Design review of a minibinder against superoxide reductase

The target was superoxide reductase from Rhodobacterales, possibly a single domain of it: MKTRWLPLIAALAAGPALAGDPVVKGVTVEKVGMLWNVHVTLEHPDTGWDHFADGWEVLDKHGKKLAYRELMHPHVKEQPFTRSISGVVIPDGTREIFIKPHCSVHGWSKTLMRVELSP

The starting design was a 63-residue minibinder: DEYIIRLDRRYGQPDGDDIEYYRALLDELAASQSDDERRSLRQQIRDFVRRFMRYVRRKQQQQ

Predicted structure:
């Protein structure tokens, strides 16, 4: 019976950052002319160059990559922290985007943060 | 370090604290008297410069 494993084993999803997935603490967006700026606040237990949050993607609902923000160095003491992309092209009529963080050790996060775009 | 600063000004990402991070490593290295700490700081500087230069080269190719 799948239900006995799926929901209660979801305690794994509550594990420590799911063991290194960066946590999206907040996202704000601004439309500036024809383009968008995206600001993402992450929290991750960076320890240094061996293990740190090293980027995040902006995706549409179909999983298409709209933008990528590379994080250029570890943030061992500065947690949480906010970084941004300016000038993102998001097609007209798009009502939502998703933020997908990346960790240098654990790879792409298993969970996404949905962000609603207000018209 | 003037070169890295100039590249950051031209190609850097918005809201970047990358130059502040880089300068802080250089300052810590200059002040350090521990061989182990200096070795670690030099490695961190190399890791930053490698990643930063890879990013800059990618930006130059997109232009």
């Amino acid at each position: 019976m799948k239900t006995r494993w799926l929901p209660l084993i979801a305690a794994l999803a509550a594990g420590p950052a799911l063991a290194g997935d960066p946590v999206v603490k907040g996202v704000t967006v601004e439309k500036v002319g024809m383009l968008w700026n995206v600001h993402v606040t992450l929290e991750h237990p960076d320890t240094g160059w061996d293990h740190f949050a090293d980027g995040w993607e902006v995706l549409d609902k179909h999983g298409k990559k709209l933008a990528y923000r590379e994080l250029m160095h570890p943030h061992v003491k500065e947690q949480p922290f906010t970084r941004s992309i300016s000038g993102v092209v998001i097609p007209d009529g798009t009502r939502e985007i998703f933020i997908k963080p990346h960790c240098s050790v654990h790879g792409w996060s298993k969970t996404l943060m949905r962000v609603e775009l207000s018209p | 370090d003037e070169y890295i600063i100039r590249l950051d000004r031209r190609y850097g990402q918005p809201d970047g604290d990358d130059i502040e991070y880089y300068r802080a490593l250089l300052d810590e290295l200059a002040a350090s008297q521990s061989d182990d700490e200096r070795r670690s700081l030099r490695q961190q500087i190399r890791d930053f410069v490698r990643r930063f230069m890879r990013y800059v080269r990618r930006k130059q190719q997109q232009q």

The site combined the target's loop residues Trp49, Met72 and His73 with charged strand residues, chiefly Arg69, Glu70 and Arg83. The binder met it with a loop (Gln13 to Asp15), its second helix (Asp17, Asp18 and Tyr21) and one face of its third helix (Gln44 to Arg58). All structures and binding outcomes here were computed, and no affinity was measured. Each mutant was made from and compared with the current lead, initially the starting design.

The first mutant had tyrosine in place of both Gln44 and Phe48, and leucine in place of Arg51. It was predicted to bind far more weakly and could not be placed reliably on the target. All three original residues had touched the target's Trp49. Arg51 had also contacted the target's Phe52 and Met72, formed a salt bridge with Glu70 and hydrogen-bonded to the backbone of Asp54 and Leu71. Leucine cannot make those polar bonds, though the tyrosines may have shared the blame.

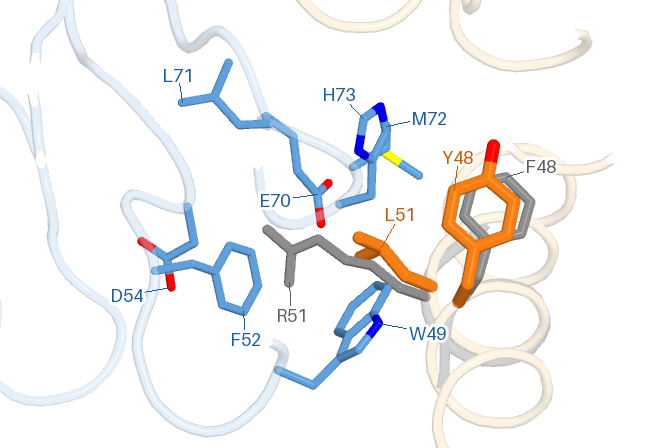
Leucine in place of Arg51 and tyrosine in place of Phe48, overlaid on the lead's pose near target Trp49, Glu70 and Met72, with old side chains gray, new ones orange and target residues blue. Dashes in these pictures mark polar contacts in a single prediction; a bond that most other predictions lack is treated as absent in the text.

With arginine in place of Asp18, tyrosine in place of Phe52 and lysine in place of Arg54, predicted binding was much worse, and the pose became uncertain. The binder's Asp18 and Phe52 had rested against the target's Met72, while Arg54 had paired with Glu70. Lysine kept that positive charge, so the charge reversal and added hydroxyl beside Met72 were plausible causes, but neither was isolated.

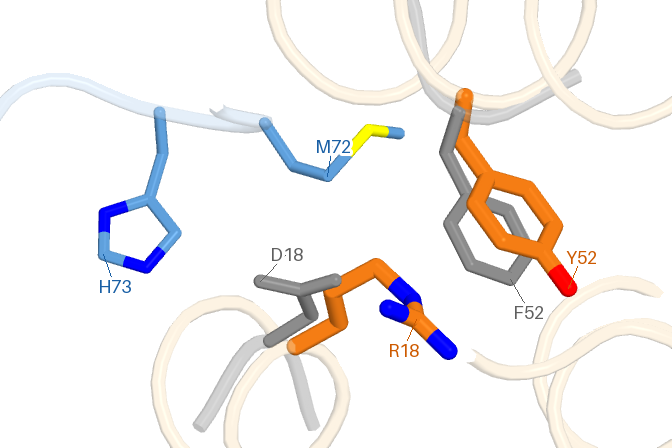
Arginine in place of Asp18 and tyrosine in place of Phe52, with target Met72 and His73.

Alanine in place of Phe52, together with phenylalanine in place of Arg58, was predicted to bind far worse. Neither new residue kept a steady hold on the target, so one contact with Met72 and a salt bridge to Glu70 disappeared. The binder shifted: its Pro14 reached Met72 and its Asp18 reached His73, but its Gln13 let go of Arg69 and Glu70. Alanine was probably too small to cover the methionine.

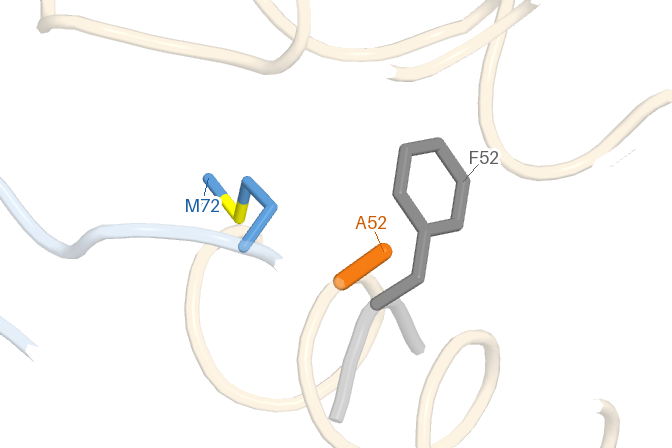
Alanine in place of the binder's Phe52, with target Met72.

Another mutant combined leucine in place of Pro14, asparagine in place of Tyr21 and lysine in place of Arg54. It was expected to bind much more weakly, and no dependable pose emerged. Pro14 had bonded to the target's Arg69 through its backbone, and Arg54 had paired with Glu70, roles their replacements could in principle fill. Asparagine, however, seemed too short to replace Tyr21, which had lain against the target's Trp49 and His73 and hydrogen-bonded to Trp49.

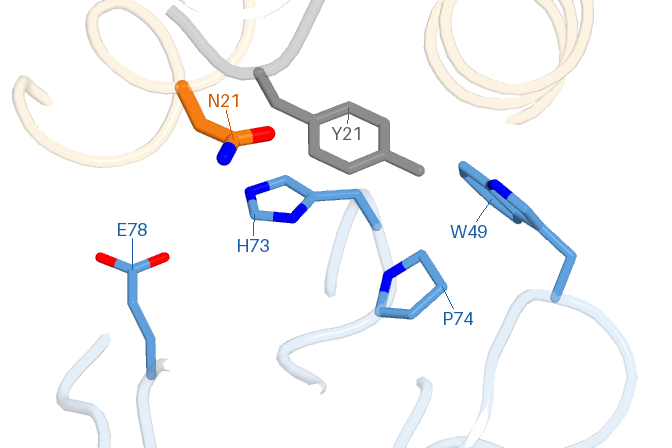
Asparagine in place of Tyr21, with target Trp49, His73, Pro74 and Glu78.

Glutamate in place of Asp15, isoleucine in place of Gln44 and leucine in place of Phe52 made predicted binding far weaker and left the binder's position unresolved. Asp15 had formed a salt bridge with the target's Arg69, touched Arg83 and hydrogen-bonded to Ser84. The other two had touched Trp49 and Met72, respectively. A longer acid might have misaligned the loop, but the effects could not be separated.

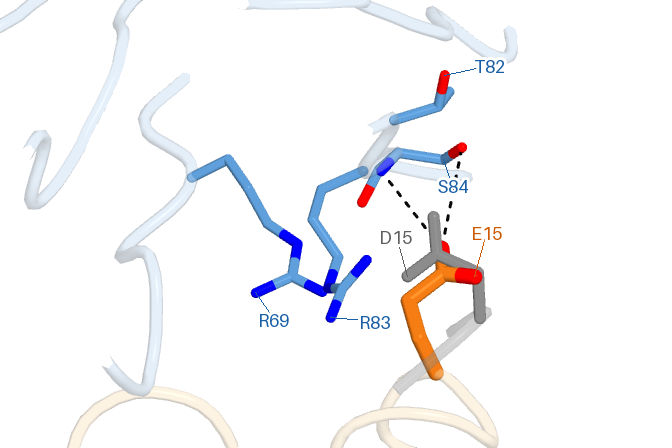
Glutamate in place of Asp15, with target Arg69, Arg83 and Ser84.

Leucine in place of Asp18, on its own, was predicted to bind much worse. It lay against the target's Met72 just as the aspartate had, so the contacts did not explain the loss. A hydrophobic neighbour was evidently not enough reason to make this position hydrophobic.

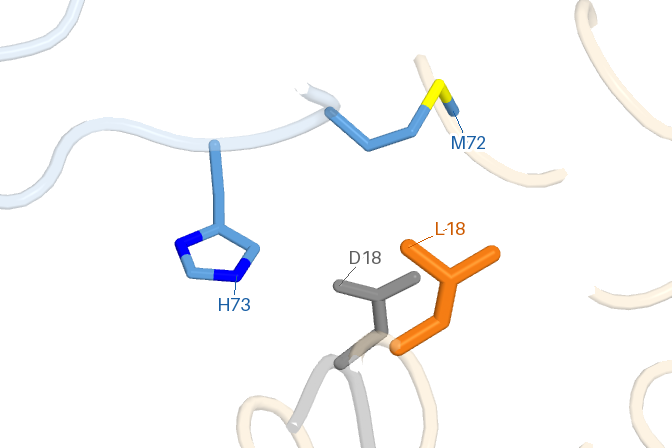
Leucine in place of Asp18, with target Met72 and His73.

The mutant with glutamine in place of Tyr21, tyrosine in place of Asp47 and methionine in place of Phe48 was predicted to bind far more weakly, with no trustworthy pose. All three original side chains had bordered the target's Trp49. Removing two aromatic rings and adding one elsewhere probably disrupted the fit around its indole.

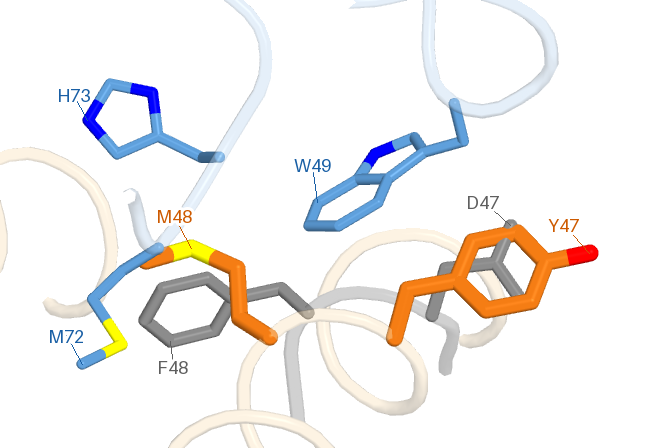
Methionine in place of Phe48 and tyrosine in place of Asp47, with target Trp49, Met72 and His73.

Glutamate in place of Asp47 left predicted binding about the same. Both acids leaned on the target's Trp49, and the extra methylene brought no new partner. The substitution was not kept.

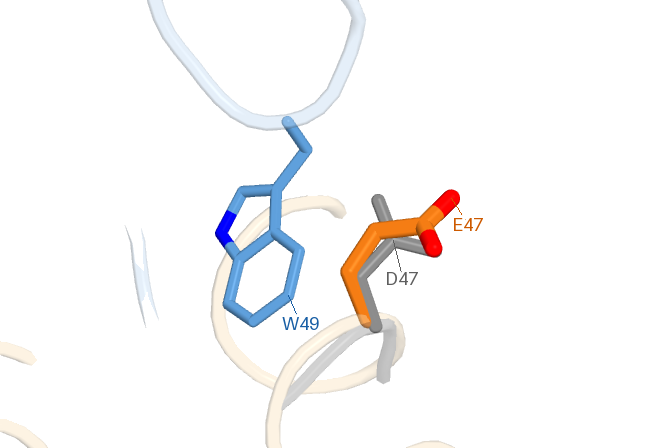
Glutamate in place of Asp47, with target Trp49.

With valine in place of Pro14, the binder was expected to bind about as well as the current lead. The backbone hydrogen bond to the target's Arg69 survived, and the valine reached Ile85 and Ser86. The binder's Phe48 also met Met72 and its Tyr55 met Glu70, but its Asp15 lost the salt bridge to Arg69. These changes may have cancelled out, and proline stayed.

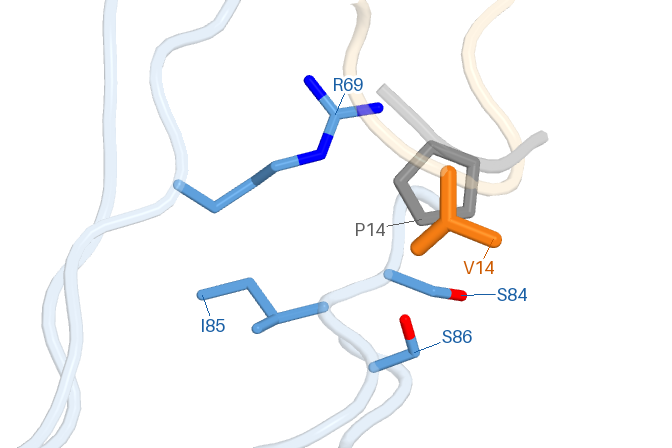
Valine in place of Pro14, with target Arg69, Ser84, Ile85 and Ser86.

Lysine in place of Tyr21 was predicted to bind far worse, and the binder no longer had a well-defined position. This single substitution showed that the tyrosine mattered. A flexible, charged chain probably could not reproduce its flat surface against the target's Trp49 and His73 or its hydrogen bond to Trp49, a reading that also fitted the asparagine and glutamine mutants.

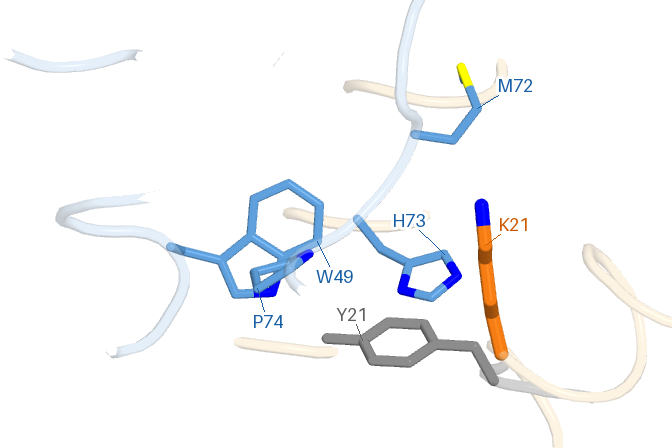
Lysine in place of Tyr21, overlaid on the lead's pose, with target Trp49, Met72 and His73.

Tyrosine in place of Gln13, paired with glutamate in place of Asp17, was predicted to bind more tightly. The tyrosine gave up glutamine's hydrogen bond to the target's Arg69 but still lay against that residue and bonded to the backbone of Glu70. The glutamate kept the salt bridge to Arg83 and now rested along it as well, while remaining near the like charge of Glu78. The hydrogen bond from position 17 to the target's His73 was lost, as were Asp15's contacts with Ser84. Broader contact with the two arginines may have outweighed those losses, though neither substitution could be credited alone. This mutant became the current lead.

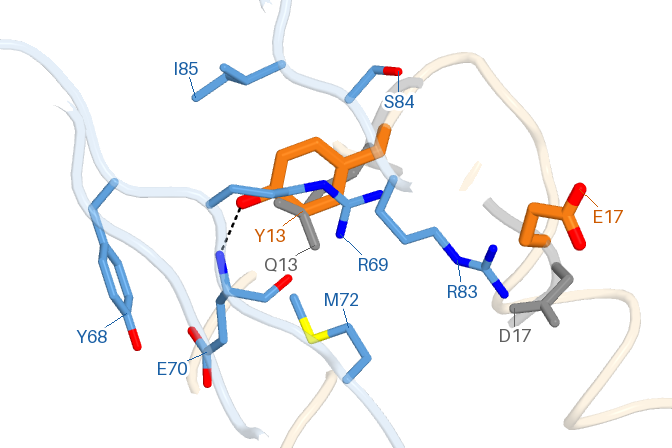
Tyrosine in place of Gln13 and glutamate in place of Asp17, with target Arg69, Glu70 and Arg83.

Next came isoleucine in place of Asp8, leucine in place of Asp47 and glutamate in place of Arg58, and the mutant was predicted to bind better. Position 8, in the first helix, made no lasting target contact before or after. Leu47 retained the contact with the target's Trp49, and the binder's Phe48 gained one with Met72. Glu58 traded a salt bridge for a like charge near the target's Glu70, which would ordinarily be unfavorable. A nonpolar partner for the tryptophan was a plausible source of the gain, but it was not isolated. All three substitutions were carried forward.

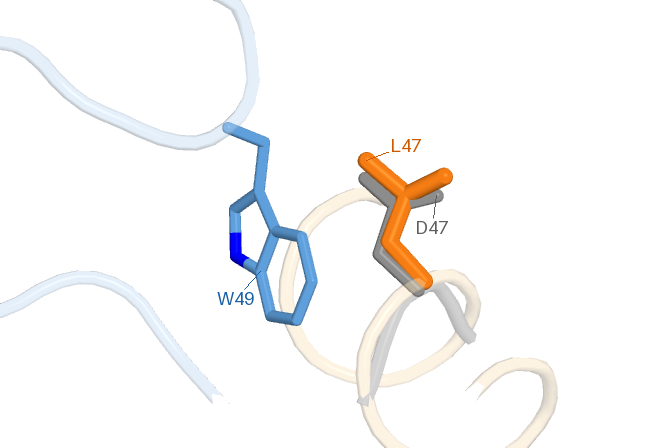
Leucine in place of Asp47, with target Trp49.

Isoleucine in place of Phe52 was predicted to tighten binding further, and it joined the current lead. Like the phenylalanine, it touched the target's Met72, while the binder's Tyr13 gained contact with Glu70. Its compact, branched shape may have let the surfaces settle together. Size alone was an incomplete guide, since leucine here had been part of a mutant with much weaker predicted binding.

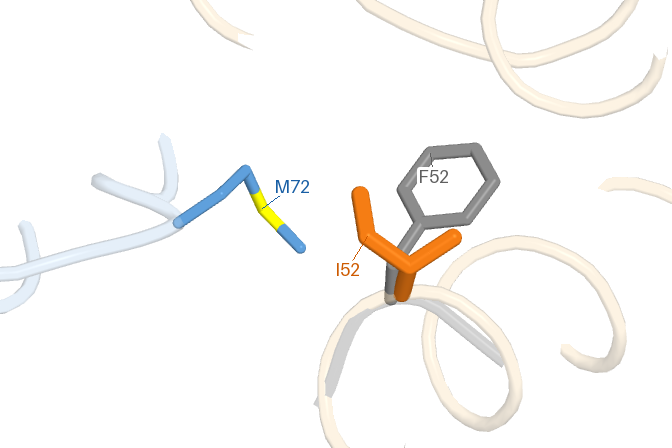
Isoleucine in place of the binder's Phe52, with target Met72.

Phenylalanine in place of Tyr13 and alanine in place of Leu47 gave a mutant predicted to bind far more weakly, whose placement was unreliable. By then Tyr13 spanned the target's Arg69, Glu70 and Met72 and bonded to the Glu70 backbone, while Leu47 covered part of Trp49. Losing the hydroxyl, shrinking the leucine or both could have been responsible.

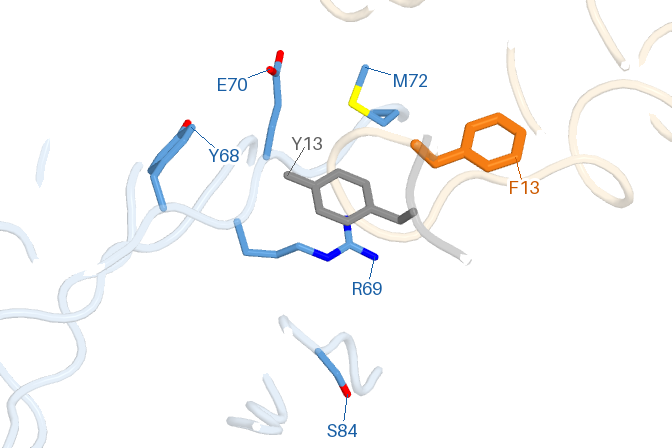
Phenylalanine in place of Tyr13, overlaid on the lead's pose, with target Arg69, Glu70 and Met72.

With tryptophan in place of Tyr13, alanine in place of Glu17 and threonine in place of Ile52, the binder was expected to bind much worse and could not be positioned with confidence. In the current lead, Glu17 both paired with the target's Arg83 and hydrogen-bonded to His73, and alanine's side chain could do neither. A bulkier ring by Arg69 and a polar group by Met72 may have added to the loss.

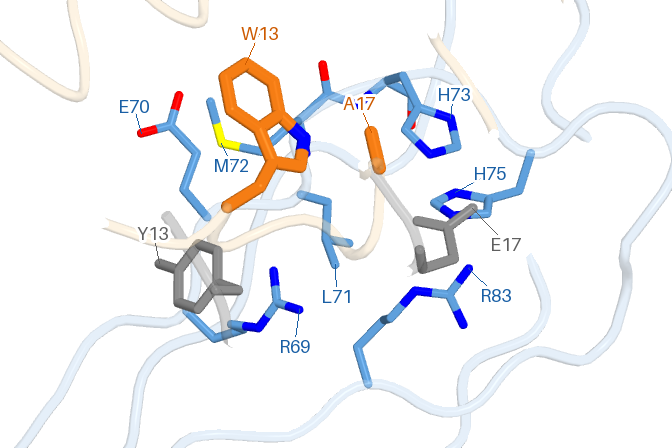
Alanine in place of Glu17 and tryptophan in place of Tyr13, overlaid on the lead's pose, with target Arg69, Glu70, His73 and Arg83.

Threonine in place of Glu17 was enough by itself to make predicted binding far worse and the pose doubtful. It removed the like charge near the target's Glu78, but also the means to form a salt bridge with Arg83, and it had less reach toward His73. Only aspartate and glutamate had supported a stable pose here, suggesting that the acid was needed.

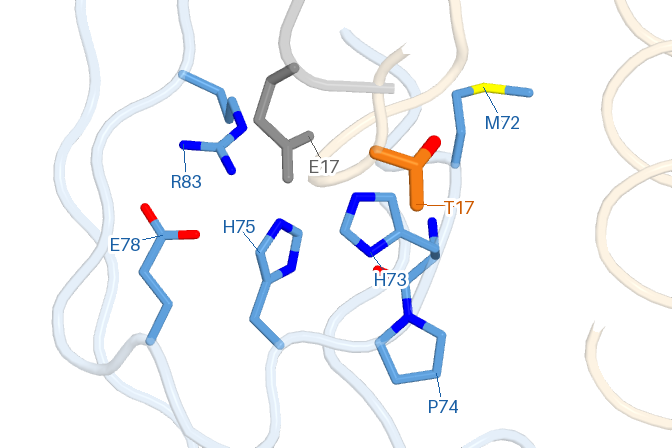
Threonine in place of Glu17, overlaid on the lead's pose, with target His73, Glu78 and Arg83.

Methionine in place of Arg51 was predicted to bind worse. It still touched the target's Trp49 and Met72, but lost the contact with the target's Phe52, the salt bridge to Glu70 and the backbone hydrogen bonds to Asp54 and Leu71. The binder's Phe48 also left Met72. Methionine apparently mimicked arginine's aliphatic stem without replacing its charged tip, so arginine stayed.

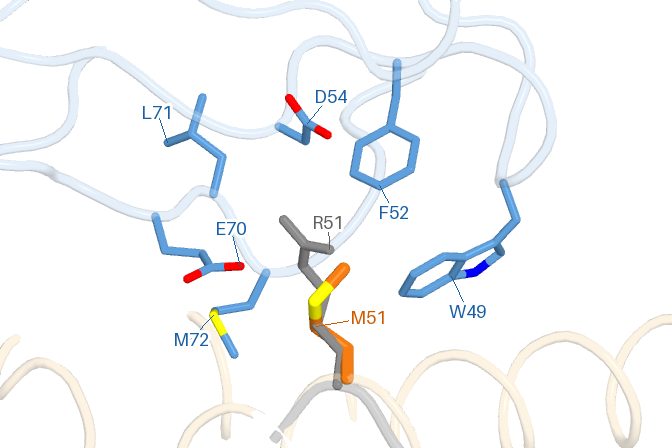
Methionine in place of Arg51, with target Trp49, Phe52, Asp54, Glu70, Leu71 and Met72.

The best design overall carried Ile8, Tyr13, Glu17, Leu47, Ile52 and Glu58. It had a confidently modelled interface and was predicted to bind far better than the starting design.

Its sequence was: DEYIIRLIRRYGYPDGEDIEYYRALLDELAASQSDDERRSLRQQIRLFVRRIMRYVREKQQQQ

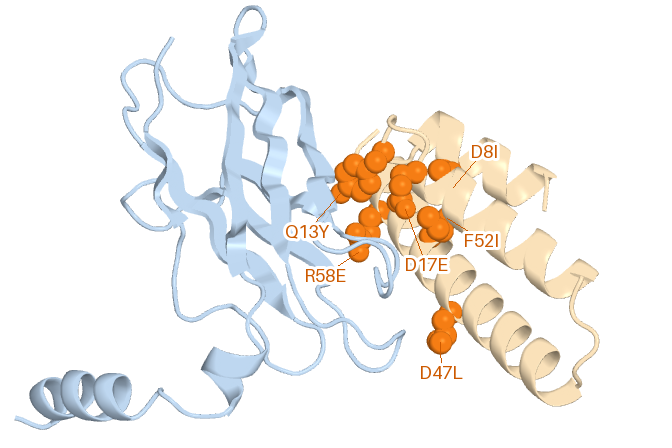
The whole final complex, with the target pale blue, the binder pale orange and side chains that differ from the start as orange spheres.

The predictions favored a binder that enclosed the target's Trp49 and Met72 and paired with the charges beside them. The best-supported needs were tyrosine at binder position 21 against Trp49 and His73, an acid at 17 facing Arg83, and arginine at 51 reaching Glu70 and the nearby backbone. Isoleucine was preferred to phenylalanine at 52, and aspartate to leucine at 18, both beside Met72. Tyr13 along Arg69 and Glu70, and Leu47 on Trp49, were favored only in combination with other substitutions. The binder's Asp15, Phe48 and Arg54 were retained but never tested alone, while Pro14 tolerated valine and the salt bridge from Arg58 appeared dispensable. The changes to avoid, by these predictions, were removing the ring at 21, neutralizing 17 or 51, and making 18 hydrophobic.